Designing a minibinder against a fungal RlpA-like domain

A proline, its rigid ring set in a helix, marks this site on the RlpA-like double-psi beta-barrel domain-containing protein of Lentinus brumalis. The binder is a 73-residue miniprotein with three helices. All structures and outcomes here are computed predictions, and none comes from an experiment.

Target sequence: MRCYTLFFAVISAATFGCAQTISGGDATFHSSGLGSCGKSYSDADFVVAVDHATMSKYAGTITDPMRNPLCGRQMVITSPDNKVITVTVEDTCVTCSVGSVDLTRGAFQALAPLSVGIIHGISWTLV

Starting binder: QYYGYNMMVFMAFNMSPEEYKKYKKYFDKMEALRHGEPPPPLDPEDEKYLKELEKLMKKLEPSFKEYLKRLLQ

The predicted pose of the binder on its target:
């Protein structure tokens, strides 16, 4: 006689939340140039400069910003009015608070007019 | 345009979290350099931090020059 064990599949929100979402930060914009990851980008490119605390967390003991593991990764950003963009990490924002991002002007314009200056309450996830 | 801000980035990765928090207020004033603008006037505390950061940069200069060389390629 075979005994079968039935497992209740308890799918919790924590299981589906294994991807880390960072919330509560600000989005600003900057003029393009040569990023800390070693790539030049234009204002029209969808590029993000990530806050230094986040970049350092992923760097571990790496002190060369160009070798940061986040360099070249994609980030999905959601605005408080539910607009969504995908950007590439190519730079470091030394002045950003934890969870805040500094976008190219083109990427920022996909979320809000430049006249807004700062978008409060964004969220993002690395992909 | 690259030197000023990329130097601040390099220093930020080459200091402790406590040092970064200490100098953050000075870095915020230097954000103007990213936009090609003059920074606001420095107070005596900023002048002290500038001297400390100059000492750090002298220590880091060989590795910063290597970083900058790769960055500009």
């Amino acid at each position: 006689m075979r005994c079968y064990t039935l497992f209740f599949a308890v799918i919790s929100a924590a299981t589906f939340g294994c991807a880390q979402t960072i919330s509560g930060g600000d989005a600003t914009f900057h003029s393009s140039g040569l990023g800390s990851c070693g790539k030049s980008y234009s204002d029209a490119d969808f590029v993000v400069a990530v806050d230094h605390a986040t970049m350092s967390k992923y760097a571990g003991t790496i002190t060369d910003p160009m070798r940061n593991p986040l360099c070249g990764r994609q980030m999905v950003i959601t605005s408080p009015d539910n607009k969504v963009i995908t950007v590439t990490v190519e730079d470091t924002c030394v002045t950003c608070s934890v969870g805040s991002v500094d976008l190219t002007r083109g990427a920022f314009q996909a979320l809000a007019p430049l006249s807004v200056g700062i978008i409060h309450g964004i969220s993002w996830t690395l992909v | 345009q690259y030197y000023g801000y990329n130097m601040m980035v390099f220093m930020a990765f080459n200091m402790s979290p406590e040092e970064y928090k200490k100098y953050k207020k000075y870095f915020d004033k230097m954000e103007a350099l990213r936009h090609g603008e003059p920074p606001p006037p420095l107070d005596p505390e900023d002048e002290k931090y500038l001297k400390e950061l100059e000492k750090l940069m002298k220590k880091l200069e060989p590795s910063f020059k290597e970083y900058l060389k790769r960055l500009l390629q």

The binder's first helix lies over the target's Pro65, Thr92 and His52, its second runs past the target's Val94 and Thr95, and its third meets the target's Leu34, Asp64 and Met66. Each variant adds mutations to the current lead, the best binder so far, which at first is the starting design.

Would ordering N6Q, F27Y, D28H and R70Y together give a better predicted binder?

Result: No, a far worse one, with no reliable bound structure. In the current lead, Phe27 rests on the target's Val94 and Arg70 forms a salt bridge with the target's Asp64, while binder Asn6 and Asp28 are peripheral. Tyrosine cannot supply arginine's charge, which may contribute.

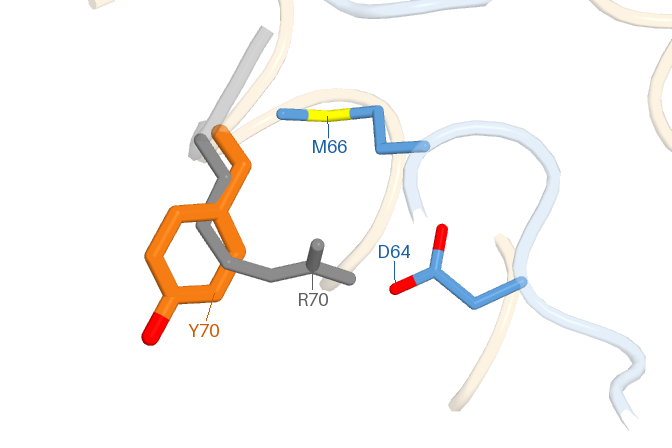
R70Y beside Asp64 and Met66, with the old side chain gray, the new one orange and target residues blue. Each close-up shows one of several predicted models, with close polar atoms joined by dashes; the description keeps to bonds found in a majority of the models.

Do F10N, F13L, N14Y and Y20S damage predicted binding?

Result: They do; it suffers badly, and the model cannot place the binder with confidence. The current lead's Phe10 and Phe13 cover the target's Pro65, while its Asn14 and Tyr20 hydrogen-bond to the target backbone at Thr63 and Val94. Replacing all of them may remove too much support at once.

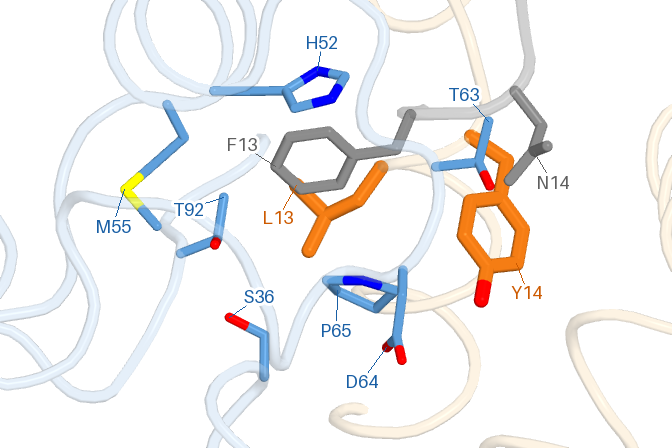
F13L and N14Y near target His52, Thr63 and Pro65.

Is it correct that the Q1L, V9P, A12G and E31K variant outperforms the current lead in predicted binding?

Result: Incorrect; it falls far short and yields no dependable complex. Binder Val9 sits among the target's Pro65, Thr92 and Val94, and binder Ala12 meets the target's His52. Proline and glycine both tend to destabilize helices, so the first helix may suffer. Any benefit from putting lysine near the target's Asp102 goes unseen.

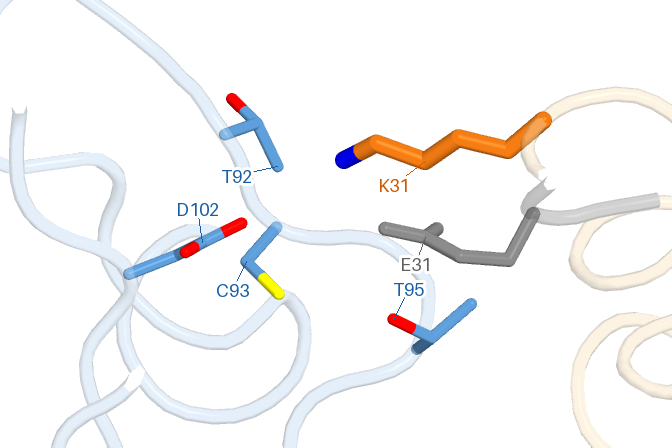
E31K, overlaid on the earlier pose, near target Thr95 and Asp102.

Are F10M, F13M, F27L and L71S a predicted help, a hindrance or neither?

Result: A large hindrance, leaving the binding position uncertain. The binder gives up aromatic rings that lie against the target's Pro65 and Val94, and a leucine that touches the target's Leu34. Flexible or smaller replacements may cover these nonpolar surfaces less well.

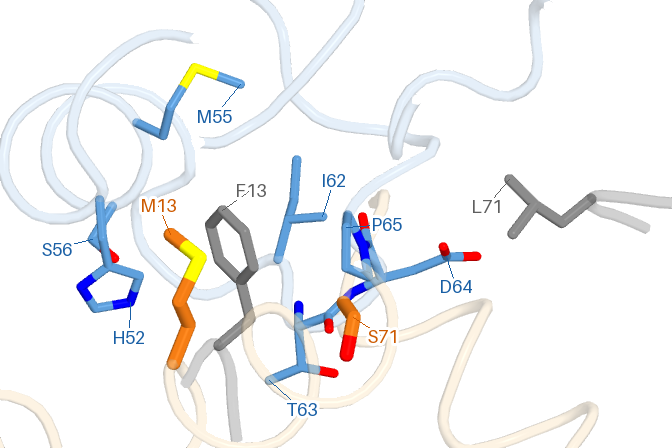
F13M and L71S, overlaid on the earlier pose, with target His52, Met55 and Pro65.

How does the F13P, N14H, R70K and L71V variant bind compared with the current lead?

Result: Far more weakly in the prediction, with no trustworthy arrangement. Proline may distort the binder's first helix beside the hydrogen bond to the target's Thr63. In the third helix, lysine and valine keep the charge and greasiness that face the target's Asp64 and Leu34, but have less reach. No single cause stands out.

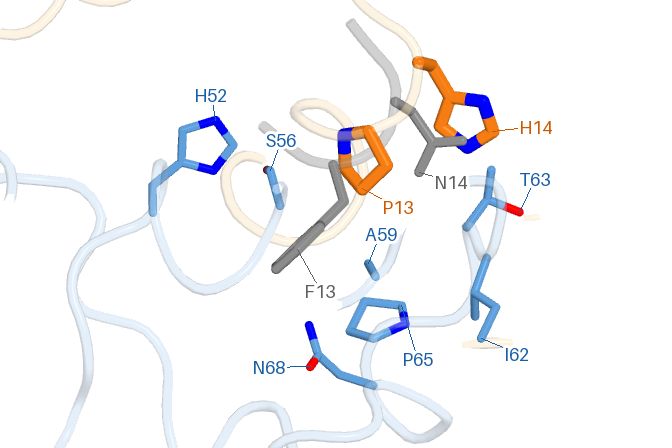
F13P and N14H near target His52, Thr63 and Pro65.

Does the F13P and N14Q variant gain or lose predicted affinity?

Result: It loses affinity. Binder Pro13 touches the target's Met55 and Thr92 and makes a backbone hydrogen bond to its Ser56, and binder Gln14 keeps the bond to the target's Thr63. However, the binder moves, and its Tyr5 loses its hydrogen bonds to the target backbone at Thr92 and Val94. The new contacts apparently do not compensate.

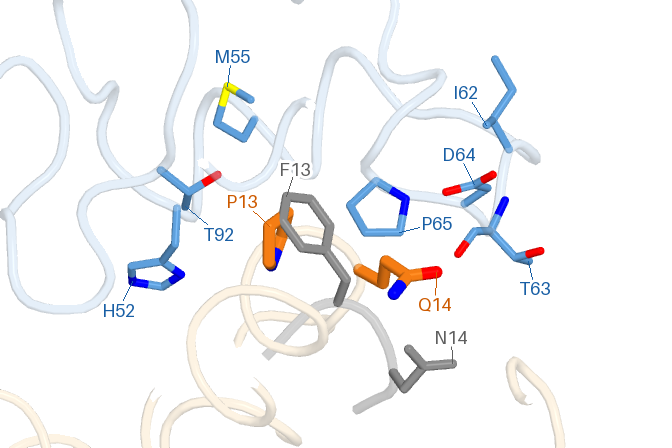
F13P and N14Q near target Met55, Thr63 and Thr92.

Would ordering Y2L with L71M give a better predicted binder?

Result: No, an equivalent one, so the current lead stays. Binder Leu2 only grazes the target's Leu34, where tyrosine made firmer contact. The longer binder Met71 keeps hold of that leucine and also reaches the target's Met66. The changes may offset each other, or both may matter little.

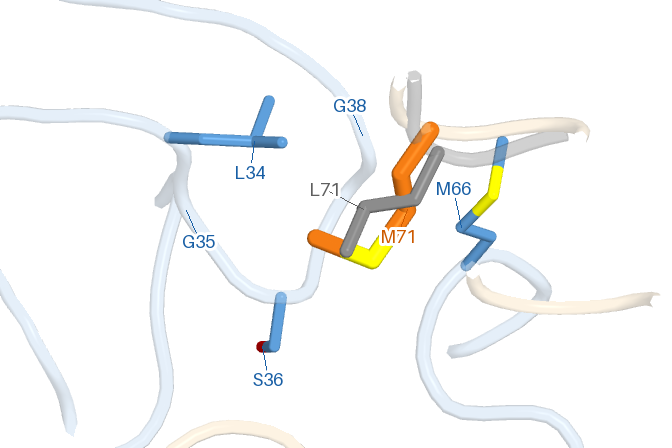
L71M near target Leu34 and Met66.

Do N6H and E31H damage predicted binding?

Result: They don't; it is stable, and neither is kept. Binder His6 hydrogen-bonds to the backbone of the target's Leu34, which asparagine only brushed. Binder His31 still touches the target's Thr95, without a negative charge near its Asp102. Meanwhile binder Tyr5 trades its contact with the target's Val94 for a hydrogen bond to its Asp91, so gains and losses may balance.

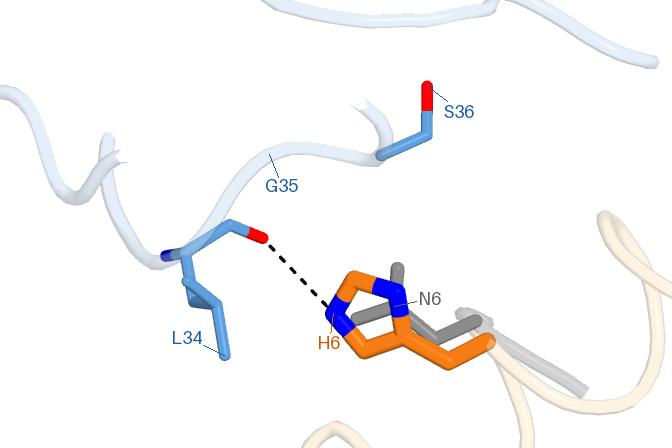
N6H beside target Leu34, Gly35 and Ser36.

Is it correct that the D28K, R34Q, Y67M and L71M variant outperforms the current lead in predicted binding?

Result: Incorrect; it is on par and is set aside. Binder Gln34 gives up arginine's salt bridge to the target's Asp91 and hydrogen bond to its His30. Binder Met67 loses tyrosine's bond to the target's Ser36 but still covers its Pro65 and Met66. Binder Lys28 now leans on the target's Thr95, and binder Met71 spreads to the target's Ser36, Gly38 and Met66. The lost polar links seem dispensable in this combination.

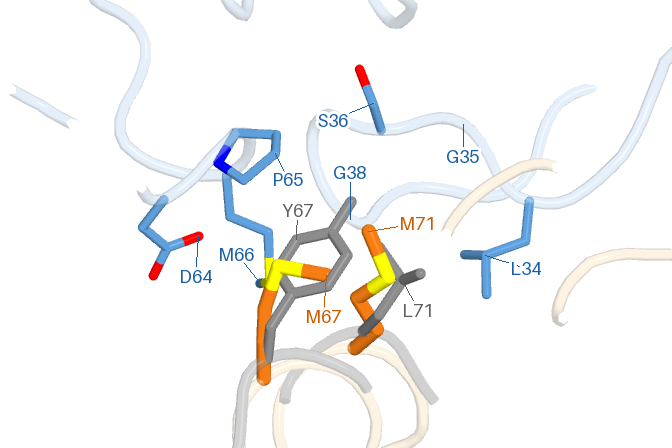
L71M and Y67M near target Leu34, Ser36, Pro65 and Met66.

Are V9P, F13W, K24R and F27W a predicted help, a hindrance or neither?

Result: A severe hindrance, with no convincing complex. Proline again replaces the binder's central Val9, and bulky tryptophans may crowd the surfaces around the target's Pro65 and Val94. The hydrogen bond from binder Lys24 to the target's Thr95 backbone is also put at risk.

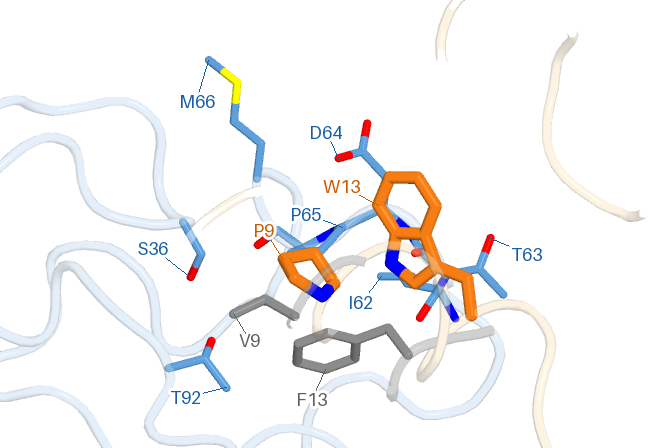
F13W and V9P, overlaid on the earlier pose, near target Thr63, Pro65 and Thr92.

How does the Y2F, F13L, E31L and R70Y variant bind compared with the current lead?

Result: It is predicted to bind much more weakly, and its placement is unreliable. The binder loses the charge that pairs with the target's Asp64, while its side chains facing the target's Leu34, Pro65 and Thr95 also change. Both F13L and R70Y have appeared in poor variants before, but never alone.

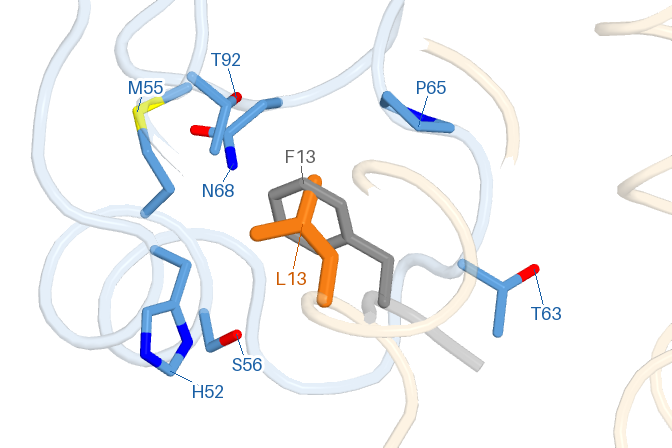
F13L among target His52, Met55, Pro65 and Thr92.

Does the Q1Y and R70L variant gain or lose predicted affinity?

Result: It loses affinity. Binder position 1 makes no lasting contact with either side chain. Binder Leu70 still touches the target's Met66 but cannot form a salt bridge with its Asp64. That missing charge pair is the likeliest cause, although the mutations are not tested separately.

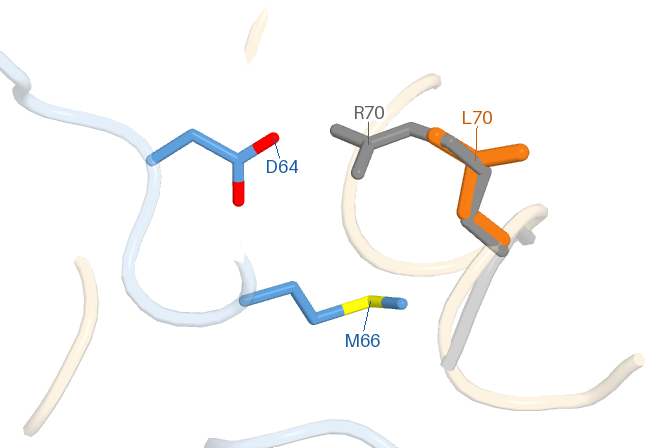
R70L beside target Asp64 and Met66.

Would ordering F13S with D43T give a better predicted binder?

Result: Yes, a better binder, and it becomes the current lead. Binder Phe13 touched the target's His52, Met55, Thr63, Pro65 and Thr92, whereas serine touches only the proline. Hydrogen bonds from binder Tyr5 and Ala12 also disappear, and binder position 43, in a loop, stays off the interface. The contacts do not explain the gain, and neither mutation can take sole credit.

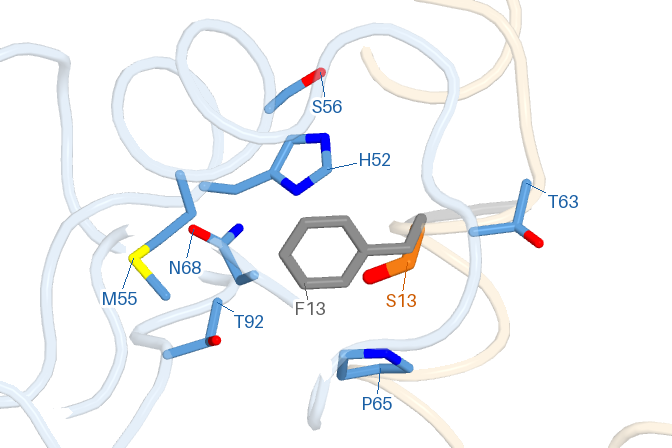
F13S near target His52, Met55, Pro65 and Thr92.

Do K24E, D28N, E31L and L72W damage predicted binding?

Result: They do; it suffers greatly, and no credible complex emerges. In the current lead, Lys24 and Glu31 both hydrogen-bond to the target's Thr95, while binder Asp28 and Leu72 make only glancing contact. Glutamate cannot donate lysine's hydrogen bond and leucine's side chain forms none, so the second helix may lose its hold.

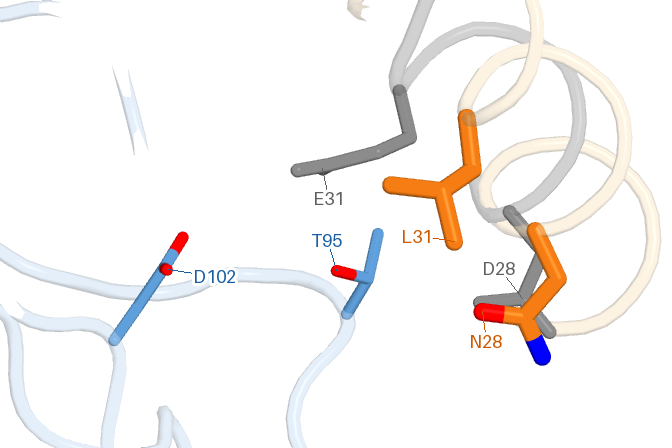
E31L and D28N, overlaid on the earlier pose, near target Thr95 and Asp102.

Is it correct that the N6Y, E31H, L71K and L72M variant outperforms the current lead in predicted binding?

Result: Incorrect; it underperforms by a wide margin, with no settled binding position. The current lead's Asn6 hydrogen-bonds to the backbone of the target's Leu34, and its Leu71 lies against the target's Leu34 and Met66. A bulky ring and a charge may suit this patch poorly. E31H was tolerated earlier, though in a different background.

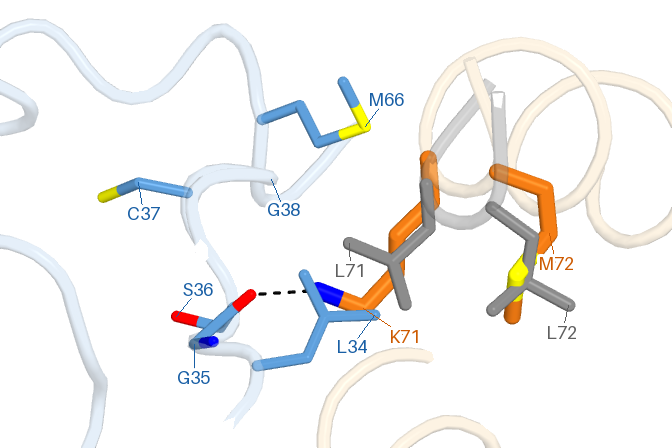
L71K and L72M near target Leu34, Gly38 and Met66.

Are N6H, P17D, Y20F and Y49N a predicted help, a hindrance or neither?

Result: A help, and all four join the current lead. Binder His6 keeps the bond to the target's Leu34 and adds contact with its Gly35. Binder Asp17 hydrogen-bonds to the target's Ser56, where proline made no contact. Binder Phe20 loses tyrosine's hydrogen bond but nestles against the target's His52 and Val94, and binder position 49 stays clear. Elsewhere, binder Tyr5 leaves the target's Val94 and bonds to its Asp91 and Thr92, and binder Ala12 regains its bond to the target's His52. These new links plausibly help, but no mutation is isolated.

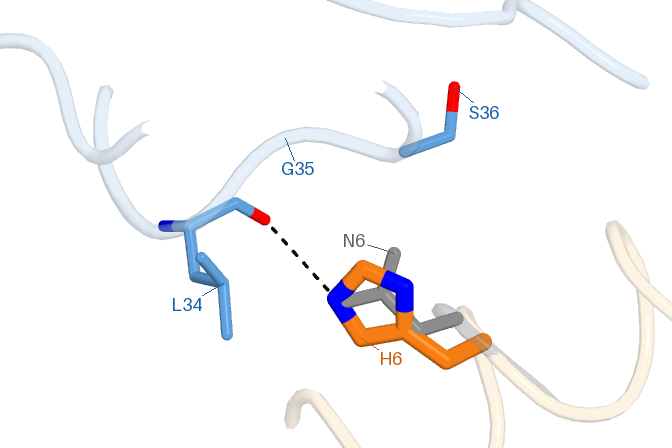
N6H beside target Leu34, Gly35 and Ser36.

How does the F10M, K24E, F27L and Y67R variant bind compared with the current lead?

Result: Its predicted binding is far weaker, and the model finds no dependable placement. The binder loses rings covering the target's Pro65, Met66 and Val94, along with lysine's bond to the target's Thr95. If arginine at binder position 67 is attracted to the target's Asp64, that is not enough.

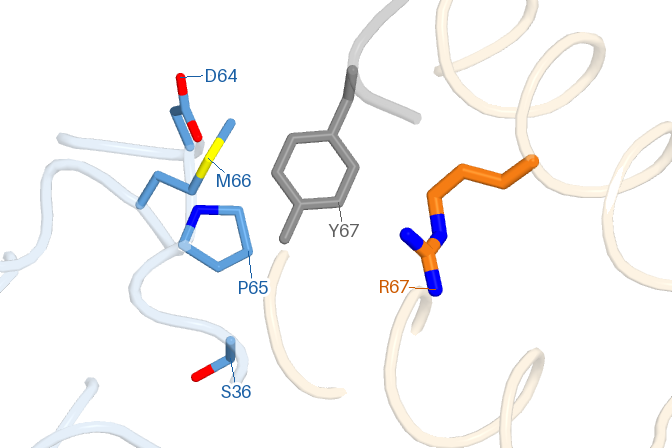
Y67R, overlaid on the earlier pose, near target Asp64, Pro65 and Met66.

The best design overall carries N6H, F13S, P17D, Y20F, D43T and Y49N. It is predicted to bind far better than the start, with a confidently modelled interface.

Final binder: QYYGYHMMVFMASNMSDEEFKKYKKYFDKMEALRHGEPPPPLTPEDEKNLKELEKLMKKLEPSFKEYLKRLLQ

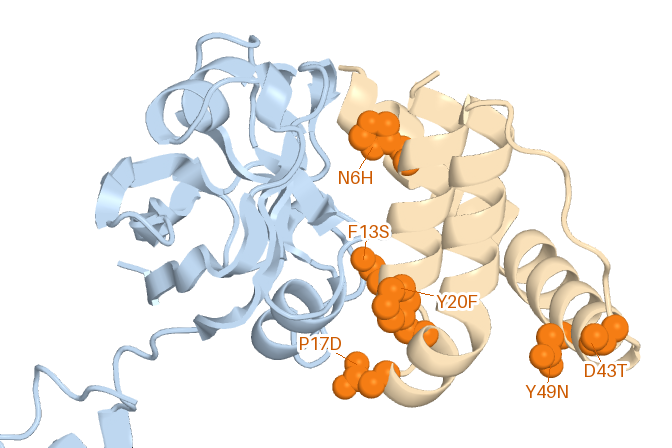
The whole final complex, with the target pale blue, the binder pale orange and the side chains that differ from the start as orange spheres.

The predictions favor nonpolar cover for the target's Pro65, Val94, Leu34 and Met66. On the binder, that means valine at 9, phenylalanine at 10, 20 and 27, and tyrosine or methionine at 67, with leucine or methionine at 71. Binder position 13 need not be large, since serine serves in the best design.

Around that core, they favor polar partners: binder Arg70 for target Asp64, binder Lys24 for target Thr95, binder Asn14 for target Thr63, binder Tyr5 for target Asp91 and Thr92, binder His6 for target Leu34, and binder Asp17 for target Ser56. The backbone of binder Ala12 meets the target's His52.

They disfavor proline at binder positions 9 and 13, loss of the positive charge at 70, glutamate at 24, polar side chains at 71, and replacing several interface rings at once. Because every mutation comes with others, these preferences remain inferences, with the salt bridge to the target's Asp64 among the best supported.